Target, Sentrin-specific protease 8: MSSYTHADPIALSFNDTCLRMSDVQLLQGPHWLNDQILSFYYEYLEKVKYKNNPDLLFVAPEVTQCMKLTDDDELETVFNQLEAPRKQFIFFALNDNESTQAGGTHWSLLVFSRPEKTFFHFDSWGNNNSLASQQFVHQIKVALNCRQCHIKPIRCLQQANGYDCGIHVICMTDNIADYVNRYECVEGVGPLHQDIISAKRSELLKLIQSLGGKV

Starting nanobody, numbered sequentially along its chain: QVQLQESGGGLVQAGGSLRLSCAASGNTFNIDLMGWYRQAPGKEREFVAGIVRDGDAAYADSVKGRFTISRDNAKNTVYLQMNSLKPEDTAVYYCAVRQVGGDPSGVYYRYWGQGTQVTVSS

Folding the sequences together gives this model.
């Protein structure tokens, strides 16, 4: 009889995302972020922070994971449902997991720039996701009408511990989104500093609270 | 509506220079970004350079160090100085501007010029 154990209550219901207290707890300590945290943040960027820029698309991590397993014919339909042909900059959070099930050990960021004909890959752990990013780009570039596009790995701030890759993805997404919102290109984006990484968990908790969530 | 008029294209030998200009006219309220794009035959249009109102600029990697973008806010005119030209720079060059609306939605609009041909011979 365990009828007195706490359920995992909803911490925040925000548009199409739902964070439970167990999700929010990952922000409180030295824990890996899951796809729910990243999905929430990407929806916040799209629906709130960058609602006025129709050129930006932030793909939910679970949608990105499903794309890896989607046939070429169906990929075009998925991208059309996201309105991707109208988007100039598309952000993907890439996991090293090759299935739709939970798993994987590392998050990295892939940013498609249509004006630059380039997929920019940012990996806070060396080249851990280099192969995964090359395979994903090869798979999707045709559906994005960019057969001539290539992938470019970008030197970026390396993580100082084993659990902050998701925080690095979020902070790199912020940095690049602000830059593309200003200049309409990715090339030339400045580096992150460790101070930004160190502060981000606290900032995300405050954001959740400001949206009416429980922390 | 914003109208854009480009000038300065032409034929030049490799290693040479050209200067493009583009004047915006009509309703020029709140043009926050001006830029240059190019389209080579059989290819999609690509970003070359952009410049914001305060003069900060960004460049495609392929032109960095060779091209310089500038703008005159009083004339609503953007310039592209192209040095050390290569045959790969041959394209139609398009001026583009971004105008931010003043309503609460903040939706912005983009306008394109007609294009000017740049041909770099070897």
């Amino acid at each position: 009889m365990s009828s007195y154990t706490h359920a995992d209550p909803i911490a925040l219901s925000f548009n199409d995302t739902c964070l439970r207290m167990s999700d929010v707890q990952l922000l409180q300590g030295p824990h890996w972020l899951n796809d729910q945290i990243l999905s929430f943040y990407y929806e916040y960027l799209e629906k709130v922070k960058y609602k006025n820029n129709p050129d930006l698309l932030f793909v939910a991590p679970e949608v990105t994971q499903c794309m890896k397993l989607t046939d070429d014919d169906e990929l075009e339909t998925v991208f059309n449902q996201l309105e991707a042909p109208r988007k100039q900059f598309i952000f993907f959070a890439l996991n090293d997991n090759e299935s739709t099930q939970a798993g994987g050990t590392h998050w990295s960021l892939l940013v498609f720039s249509r004006p630059e004909k380039t997929f920019f890959h940012f990996d806070s752990w060396g080249n851990n996701n280099s192969l995964a990013s090359q395979q994903f780009v090869h798979q999707i570039k045709v559906a994005l009408n960019c057969r001539q596009c290539h992938i470019k790995p970008i030197r970026c701030l390396q993580q100082a511990n084993g659990y902050d890759c998701g925080i690095h993805v979020i902070c790199m997404t912020d940095n690049i989104a602000d830059y593309v919102n200003r200049y309409e290109c990715v090339e030339g984006v400045g580096p992150l500093h460790q101070d930004i990484i160190s502060a981000k968990r606290s900032e995300l908790l405050k954001l959740i609270q400001s949206l009416g969530g429980k922390v | 509506q914003v109208q854009l008029q480009e000038s300065g294209g032409g034929l030049v030998q490799a290693g040479g220079s050209l200067r493009l200009s583009c004047a915006a006219s009509g309703n020029t309220f709140n043009i926050d970004l001006m830029g240059w794009y190019r389209q080579a035959p059989g290819k999609e249009r690509e970003f070359v350079a952009g410049i914001v109102r305060d003069g900060d600029a960004a460049y495609a990697d392929s032109v960095k160090g060779r091209f310089t973008i500038s703008r005159d806010n009083a004339k609503n005119t953007v310039y592209l100085q192209m040095n050390s030209l290569k045959p790969e720079d041959t394209a139609v060059y398009y001026c583009a501007v971004r105008q931010v609306g003043g309503d609460p939605s903040g939706v912005y609009y983009r306008y394109w010029g007609q294009g000017t041909q740049v041909t770099v011979s070897s």

The structures and binding effects described here are computed predictions, not measurements.

## Mutant 1: positions 52 and 110

Swapping the binder's valine 52 to isoleucine and arginine 110 to lysine gives a predicted loss of affinity. In the starting design, Val52 in CDR2 rests against the target's helical residues Arg182 and Tyr183, while Arg110 in CDR3 forms salt bridges with target Asp55 and Glu184. Both swaps are conservative, yet the mutant has no reliable binding pose, and neither can be singled out. The starting design remains the current lead.

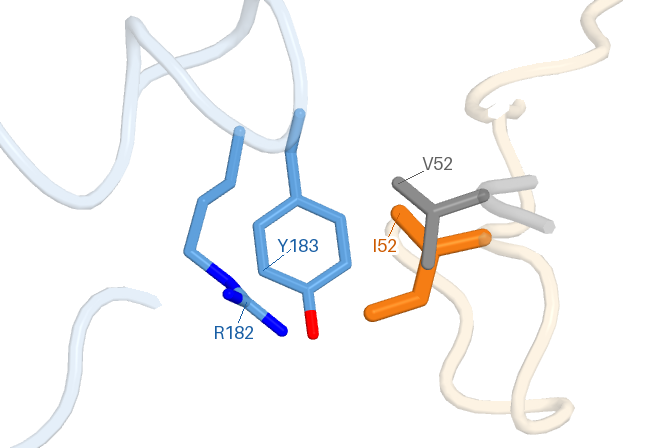
Binder valine 52 to isoleucine is shown near target Arg182 and Tyr183, with the old side chain gray, the new one orange and target residues blue. Dashes in these pictures mark polar contacts in a single prediction; the description keeps to bonds found in a majority of the models.

## Mutant 2: position 98

Compared with the current lead, the binder carrying arginine 98 to phenylalanine shows a large loss of predicted affinity. Arg98, in CDR3, hydrogen bonds to the backbone of target Asn181 and pairs with the charge of target Glu184. A phenyl ring can do neither, which probably explains why no dependable complex emerges.

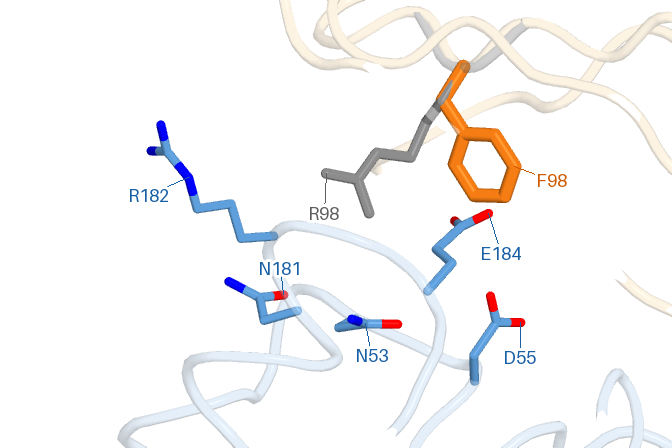
Binder arginine 98 to phenylalanine is overlaid on the earlier pose, near target Asn181, Arg182 and Glu184.

## Mutant 3: positions 52 and 108

According to the model, valine 52 to threonine with tyrosine 108 to glycine greatly impairs recognition of the target. The binder's Tyr108, in CDR3, lies against target loop residues Asn53 and Pro54 and hydrogen bonds to Asn53 and Asp55. Glycine removes that side chain and loosens the backbone, while threonine puts a hydroxyl into the packing site at position 52. Either could account for the uncertain pose.

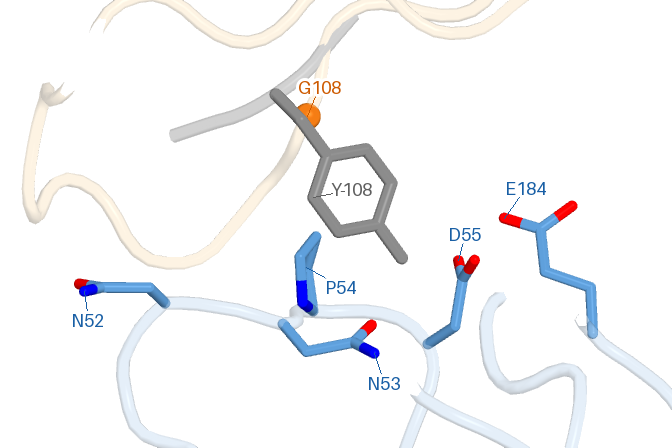
Binder tyrosine 108 to glycine is overlaid on the earlier pose, beside target Asn52 through Asp55.

## Mutant 4: positions 54 and 106

If aspartate 54 to methionine and glycine 106 to aspartate are introduced, binding is expected to weaken. Methionine gives up the salt bridge from Asp54 in CDR2 to target Arg182, and Asp106 in CDR3 loses glycine's glancing contact with target Asn52. Binder Tyr108 also loses its hydrogen bond to target Asn53. A new salt bridge from binder Lys64 to target Glu187 apparently fails to compensate.

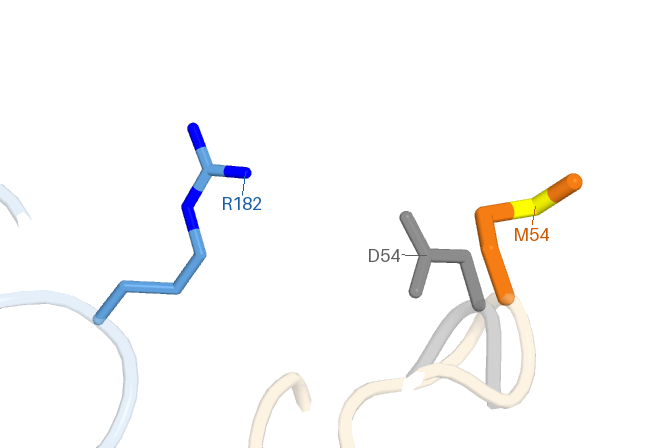
Binder aspartate 54 to methionine is shown with target Arg182.

## Mutant 5: positions 105 and 108

The pairing of serine 105 to asparagine with tyrosine 108 to threonine is flagged for a large predicted drop in affinity. In the current lead, Ser105 makes a backbone hydrogen bond with target Asn52, so both swaps affect the grip of CDR3 on the same loop. Threonine may be too short to replace tyrosine, but without a trustworthy pose the cause stays open.

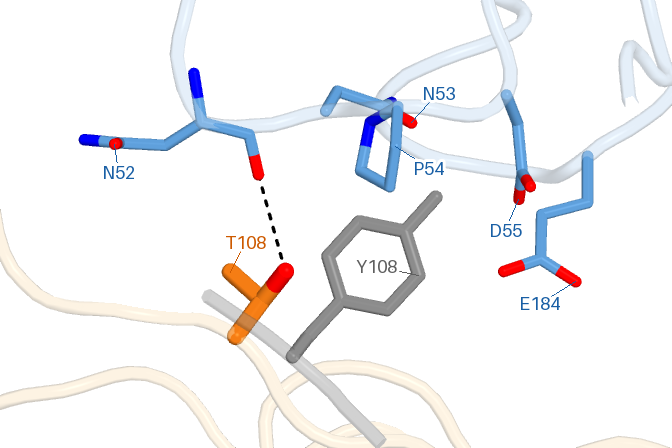
Binder tyrosine 108 to threonine is shown with target Asn52 through Asp55 and Glu184.

## Mutant 6: position 108

For the mutant with tyrosine 108 to leucine, predicted affinity is higher than for the current lead. Leucine gives up tyrosine's hydrogen bonds to target Asn53 and Asp55 and its contact with Pro54, but still packs against Asn53. Its backbone now hydrogen bonds to that of target Asn52, and binder Gly106 gains a backbone hydrogen bond to the same residue. The smaller side chain plausibly lets the two loops fit together better. This mutant becomes the current lead.

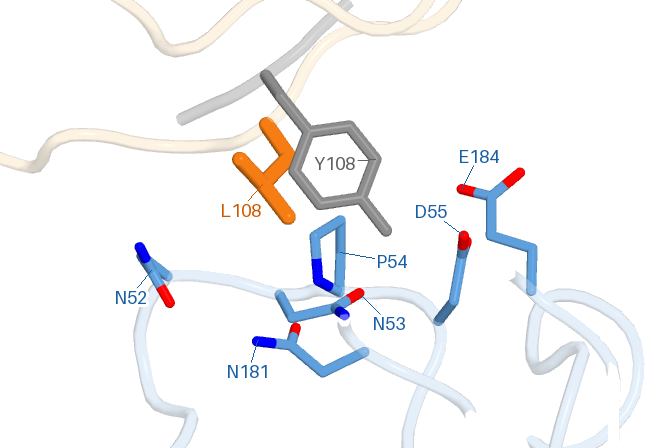
Binder tyrosine 108 to leucine is shown with target Asn52 through Asp55, Asn181 and Glu184.

## Mutant 7: position 56

For aspartate 56 to proline, the predicted outcome is a large loss of affinity. Asp56, in CDR2, forms a salt bridge with target Arg182 and leans on target Tyr183. The proline mutant cannot be placed on the target with any certainty. Proline restricts the backbone and lacks an amide hydrogen, so it may distort the loop as well as remove the charge.

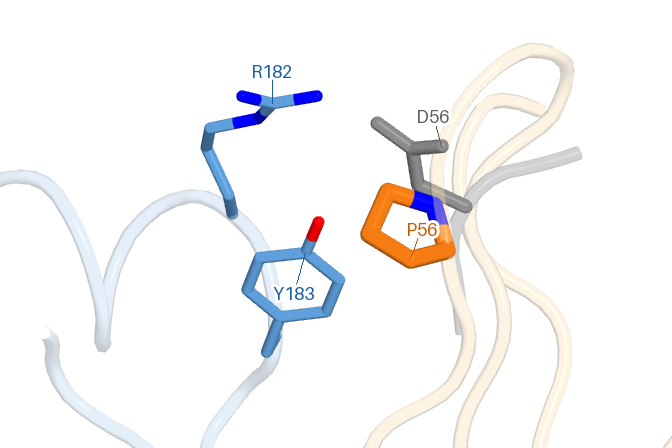
Binder aspartate 56 to proline is shown with target Arg182 and Tyr183.

## Mutant 8: positions 56 and 102

Relative to the current lead, the binder carrying aspartate 56 to serine and glycine 102 to threonine gains predicted affinity. Ser56 keeps the packing against target Tyr183 without the salt bridge to Arg182, so that charge appears dispensable. Position 102, in CDR3, makes no lasting contact before or after. Elsewhere, binder Asp61 recovers a salt bridge to target Lys152 seen in the starting design, and binder Lys64 pairs with target Glu187. The benefit may be indirect, and neither swap can take sole credit. Both enter the current lead.

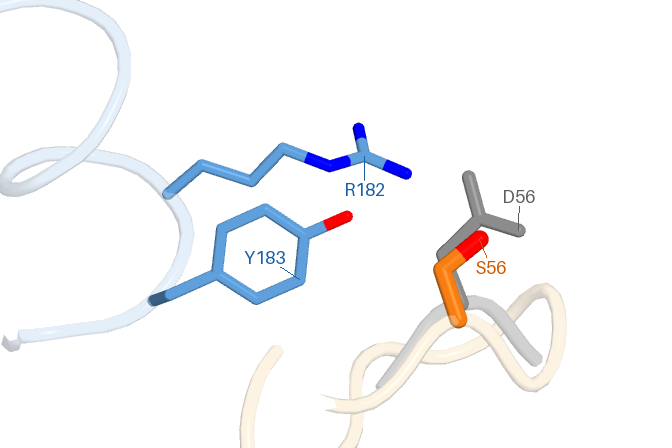
Binder aspartate 56 to serine is shown with target Arg182 and Tyr183.

## Mutant 9: positions 59 and 98

In the model, tyrosine 59 to leucine with arginine 98 to histidine severely impairs recognition. Tyr59, in CDR2, only grazes target Glu187, whereas Arg98 holds target Asn181 and Glu184. Histidine is shorter than arginine and mostly uncharged. The lack of a settled pose echoes the phenylalanine swap at 98, although Leu59 may contribute.

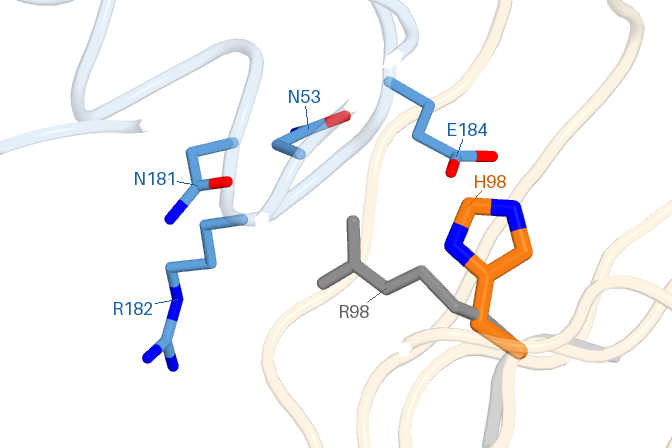
Binder arginine 98 to histidine is overlaid on the earlier pose, near target Asn181, Arg182 and Glu184.

## Mutant 10: position 108

If the swap of leucine 108 to tyrosine is made, predicted binding weakens. The restored tyrosine touches target Asn53 but loses leucine's main-chain hydrogen bond to target Asn52, which instead gains a backbone hydrogen bond with binder Ser105. This reversal supports the idea that leucine helps through the backbone arrangement it allows. The current lead keeps Leu108.

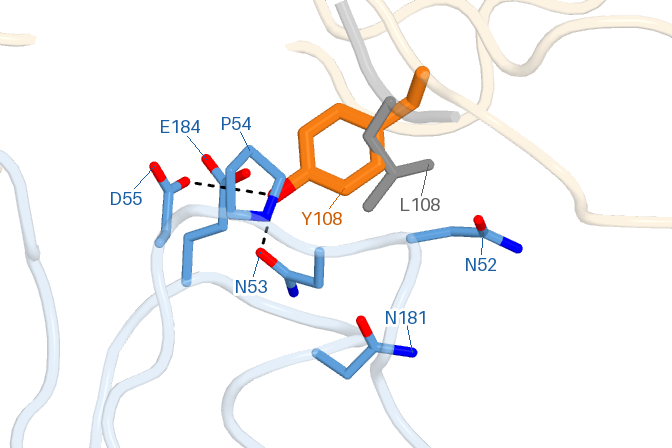
Binder leucine 108 to tyrosine is shown with target Asn52 through Asp55, Asn181 and Glu184.

## Mutant 11: position 110

Swapping arginine 110 to alanine raises the prospect of a large affinity loss in the model. Arg110 links the acidic target residues Asp55 and Glu184, which lie on separate loops. Alanine has neither the reach nor the charge to do so, a likely reason that no well-defined complex is found.

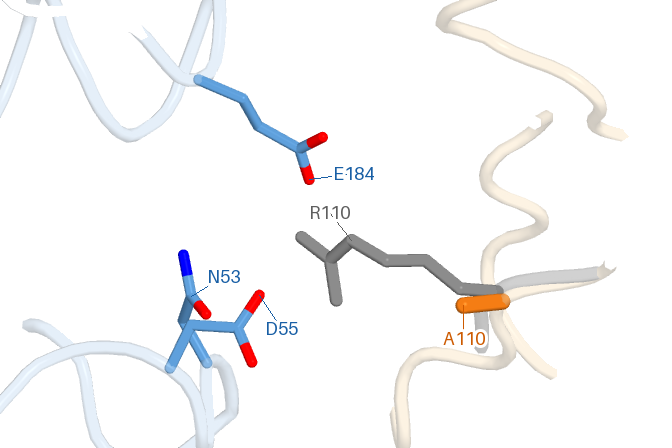
Binder arginine 110 to alanine is overlaid on the earlier pose, near target Asn53, Asp55 and Glu184.

## Mutant 12: positions 52 and 59

With valine 52 to aspartate and tyrosine 59 to leucine, computed affinity is far lower than that of the current lead. Aspartate might seem a natural partner for target Arg182, but Val52 packs against that residue and Tyr183, and burying a carboxylate is costly. This explanation is tentative, because the pose is unresolved and Leu59 is again present.

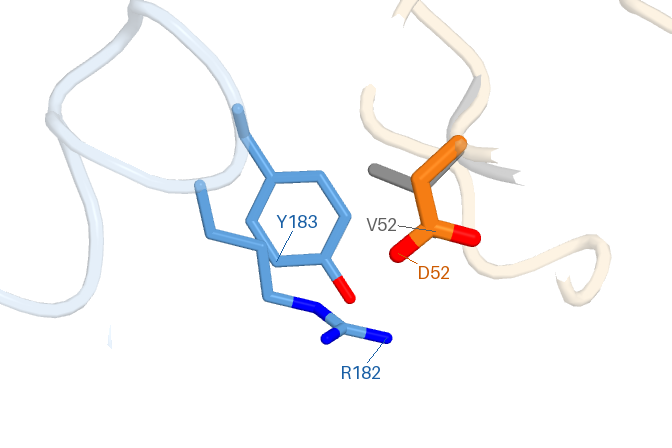
Binder valine 52 to aspartate is overlaid on the earlier pose, near target Arg182 and Tyr183.

## Mutant 13: position 52

Swapping valine 52 to tyrosine gives a predicted loss of affinity. The binder adopts a different pose, in which Tyr52 lies against target Arg86 instead of Arg182 and Tyr183. The original site probably lacks room for an aromatic ring, so added bulk displaces the binder.

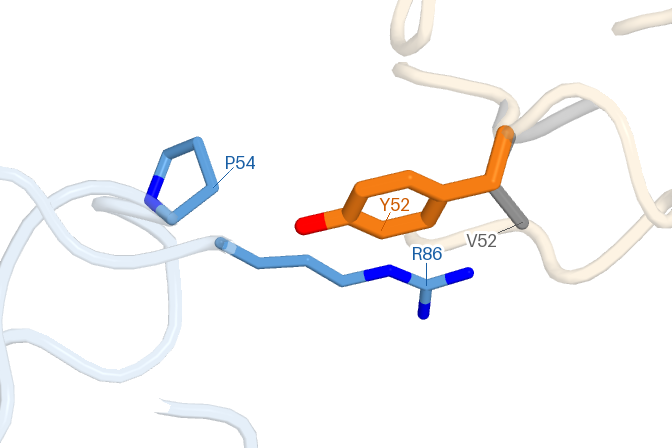
Binder valine 52 to tyrosine is shown near target Pro54 and Arg86, with the old binder overlaid on the new pose.

## Mutant 14: position 33

Against the current lead, the binder carrying leucine 33 to isoleucine shows a large fall in predicted affinity. Leu33, in CDR1, nestles against target Tyr183 and Glu184, whereas the mutant finds no convincing placement. The two side chains are isomers, so shape is the likely issue: isoleucine branches closer to the backbone.

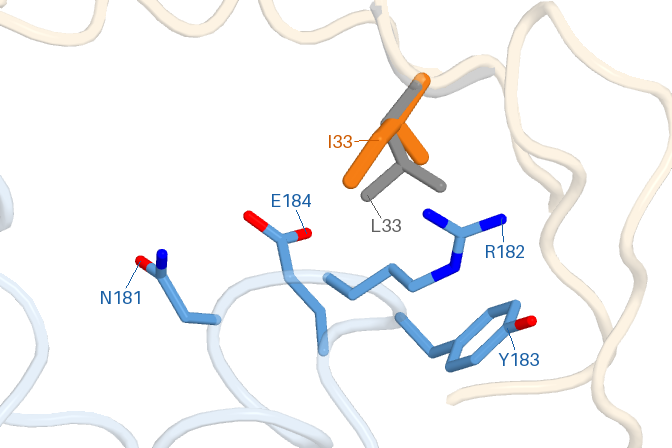
Binder leucine 33 to isoleucine is overlaid on the earlier pose, beside target Asn181 through Glu184.

## Mutant 15: positions 56 and 108

If serine 56 to aspartate and leucine 108 to isoleucine are introduced, binding is expected to be much weaker. Asp56 regains its salt bridge to target Arg182 and still touches Tyr183. Ile108 stays against target Asn53, but both it and binder Gly106 lose their backbone hydrogen bonds to target Asn52. Branching near the backbone may disturb this pairing, though the effects of the two swaps cannot be separated.

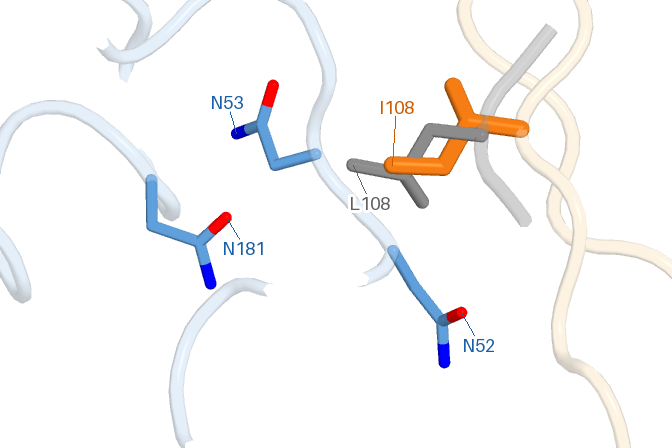
Binder leucine 108 to isoleucine is shown with target Asn52, Asn53 and Asn181.

## Mutant 16: position 54

By the model's account, aspartate 54 to proline sharply impairs recognition. The swap removes a salt bridge to target Arg182, and the binder's orientation becomes uncertain. The earlier mutant with methionine here also lost that bridge but kept a pose, suggesting that proline additionally strains CDR2.

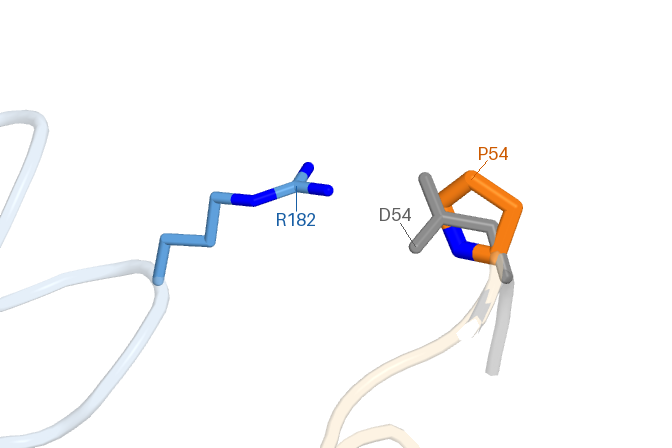
Binder aspartate 54 to proline is overlaid on the earlier pose, near target Arg182.

## Mutant 17: positions 107 and 108

The combination of valine 107 to isoleucine and leucine 108 to valine is flagged for a predicted affinity loss. In the current lead, Val107 brushes target Asn52, and Leu108 engages Asn52 and Asn53. Neither replacement keeps a stable contact, and binder Gly106 loses its bond to Asn52. New hydrogen bonds from binder Ser105 to target Asn52 and from binder Arg98 to the backbone of target Arg182 seem insufficient. Valine may be too short for position 108.

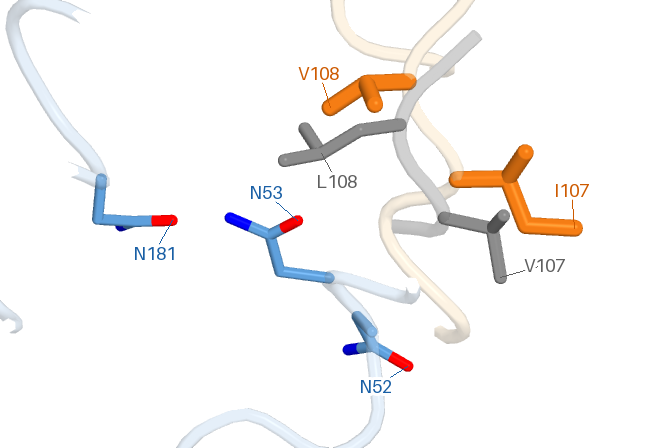
Binder valine 107 to isoleucine and leucine 108 to valine are shown with target Asn52, Asn53 and Asn181.

## Mutant 18: positions 59 and 109

For the mutant with tyrosine 59 to phenylalanine and tyrosine 109 to arginine, predicted affinity is higher than for the current lead. Phe59 skims target Glu187 just as tyrosine does, and position 109 in CDR3 has no persistent target contact in either form. The contacts do not explain the gain. Both swaps are kept.

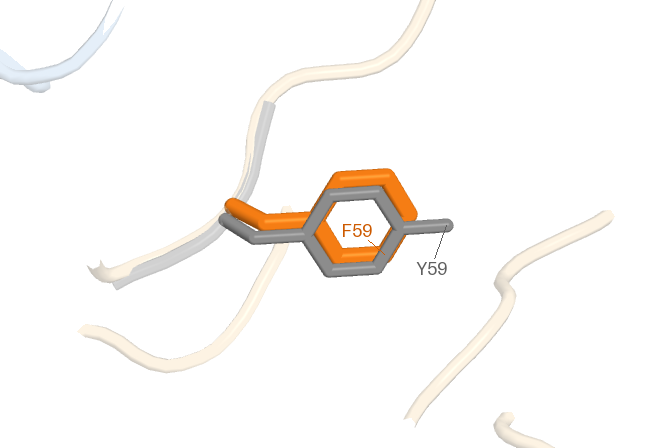
Binder tyrosine 59 to phenylalanine is shown with no target residue close enough to draw.

## The final design

Mutant 18 is the best design overall, with a well-defined modelled interface and far better predicted binding than the starting nanobody. It carries aspartate 56 to serine, tyrosine 59 to phenylalanine, glycine 102 to threonine, tyrosine 108 to leucine and tyrosine 109 to arginine.

Final sequence: QVQLQESGGGLVQAGGSLRLSCAASGNTFNIDLMGWYRQAPGKEREFVAGIVRDGSAAFADSVKGRFTISRDNAKNTVYLQMNSLKPEDTAVYYCAVRQVGTDPSGVLRRYWGQGTQVTVSS

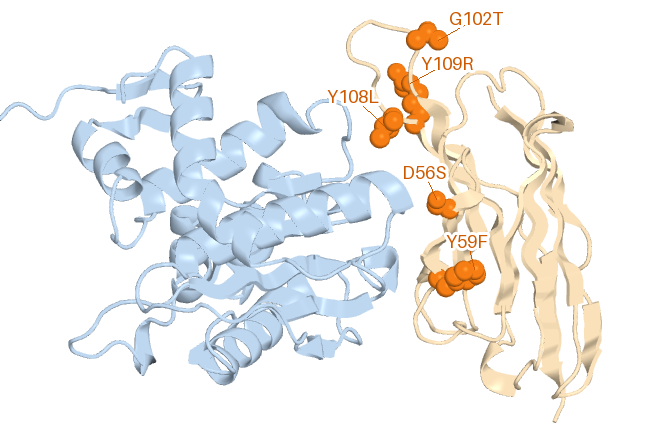
The final complex is shown with the target pale blue, the binder pale orange and the side chains that differ from the start as orange spheres.

## What the target wants from a binder

The predictions favor a binder that surrounds target Asn181 through Glu184 with matching charges and closely fitting shapes. Long, positive arginines at binder positions 98 and 110 meet target Glu184, with Arg110 also reaching Asp55, while an aspartate at 54 pairs with target Arg182. Leucine at 33, a compact valine at 52 and a small residue such as serine at 56 pack around target Tyr183.

At the target's Asn52 loop, the predictions favor leucine at 108, apparently because it permits backbone hydrogen bonding. The framework also takes part, although no swap tests it: binder Tyr37 bonds to target Glu184, Glu44 and Glu46 engage target Lys117, Phe47 lies against target Pro115 and Cys185, and Asp61 pairs with target Lys152.

The predictions argue against removing either contacting arginine, placing proline at 54 or 56, adding bulk at 52, or treating isoleucine as equivalent to leucine at 33. Polar residues at 52, leucine at 59, and glycine or beta-branched residues at 108 also look unfavorable, though that evidence comes only from paired swaps.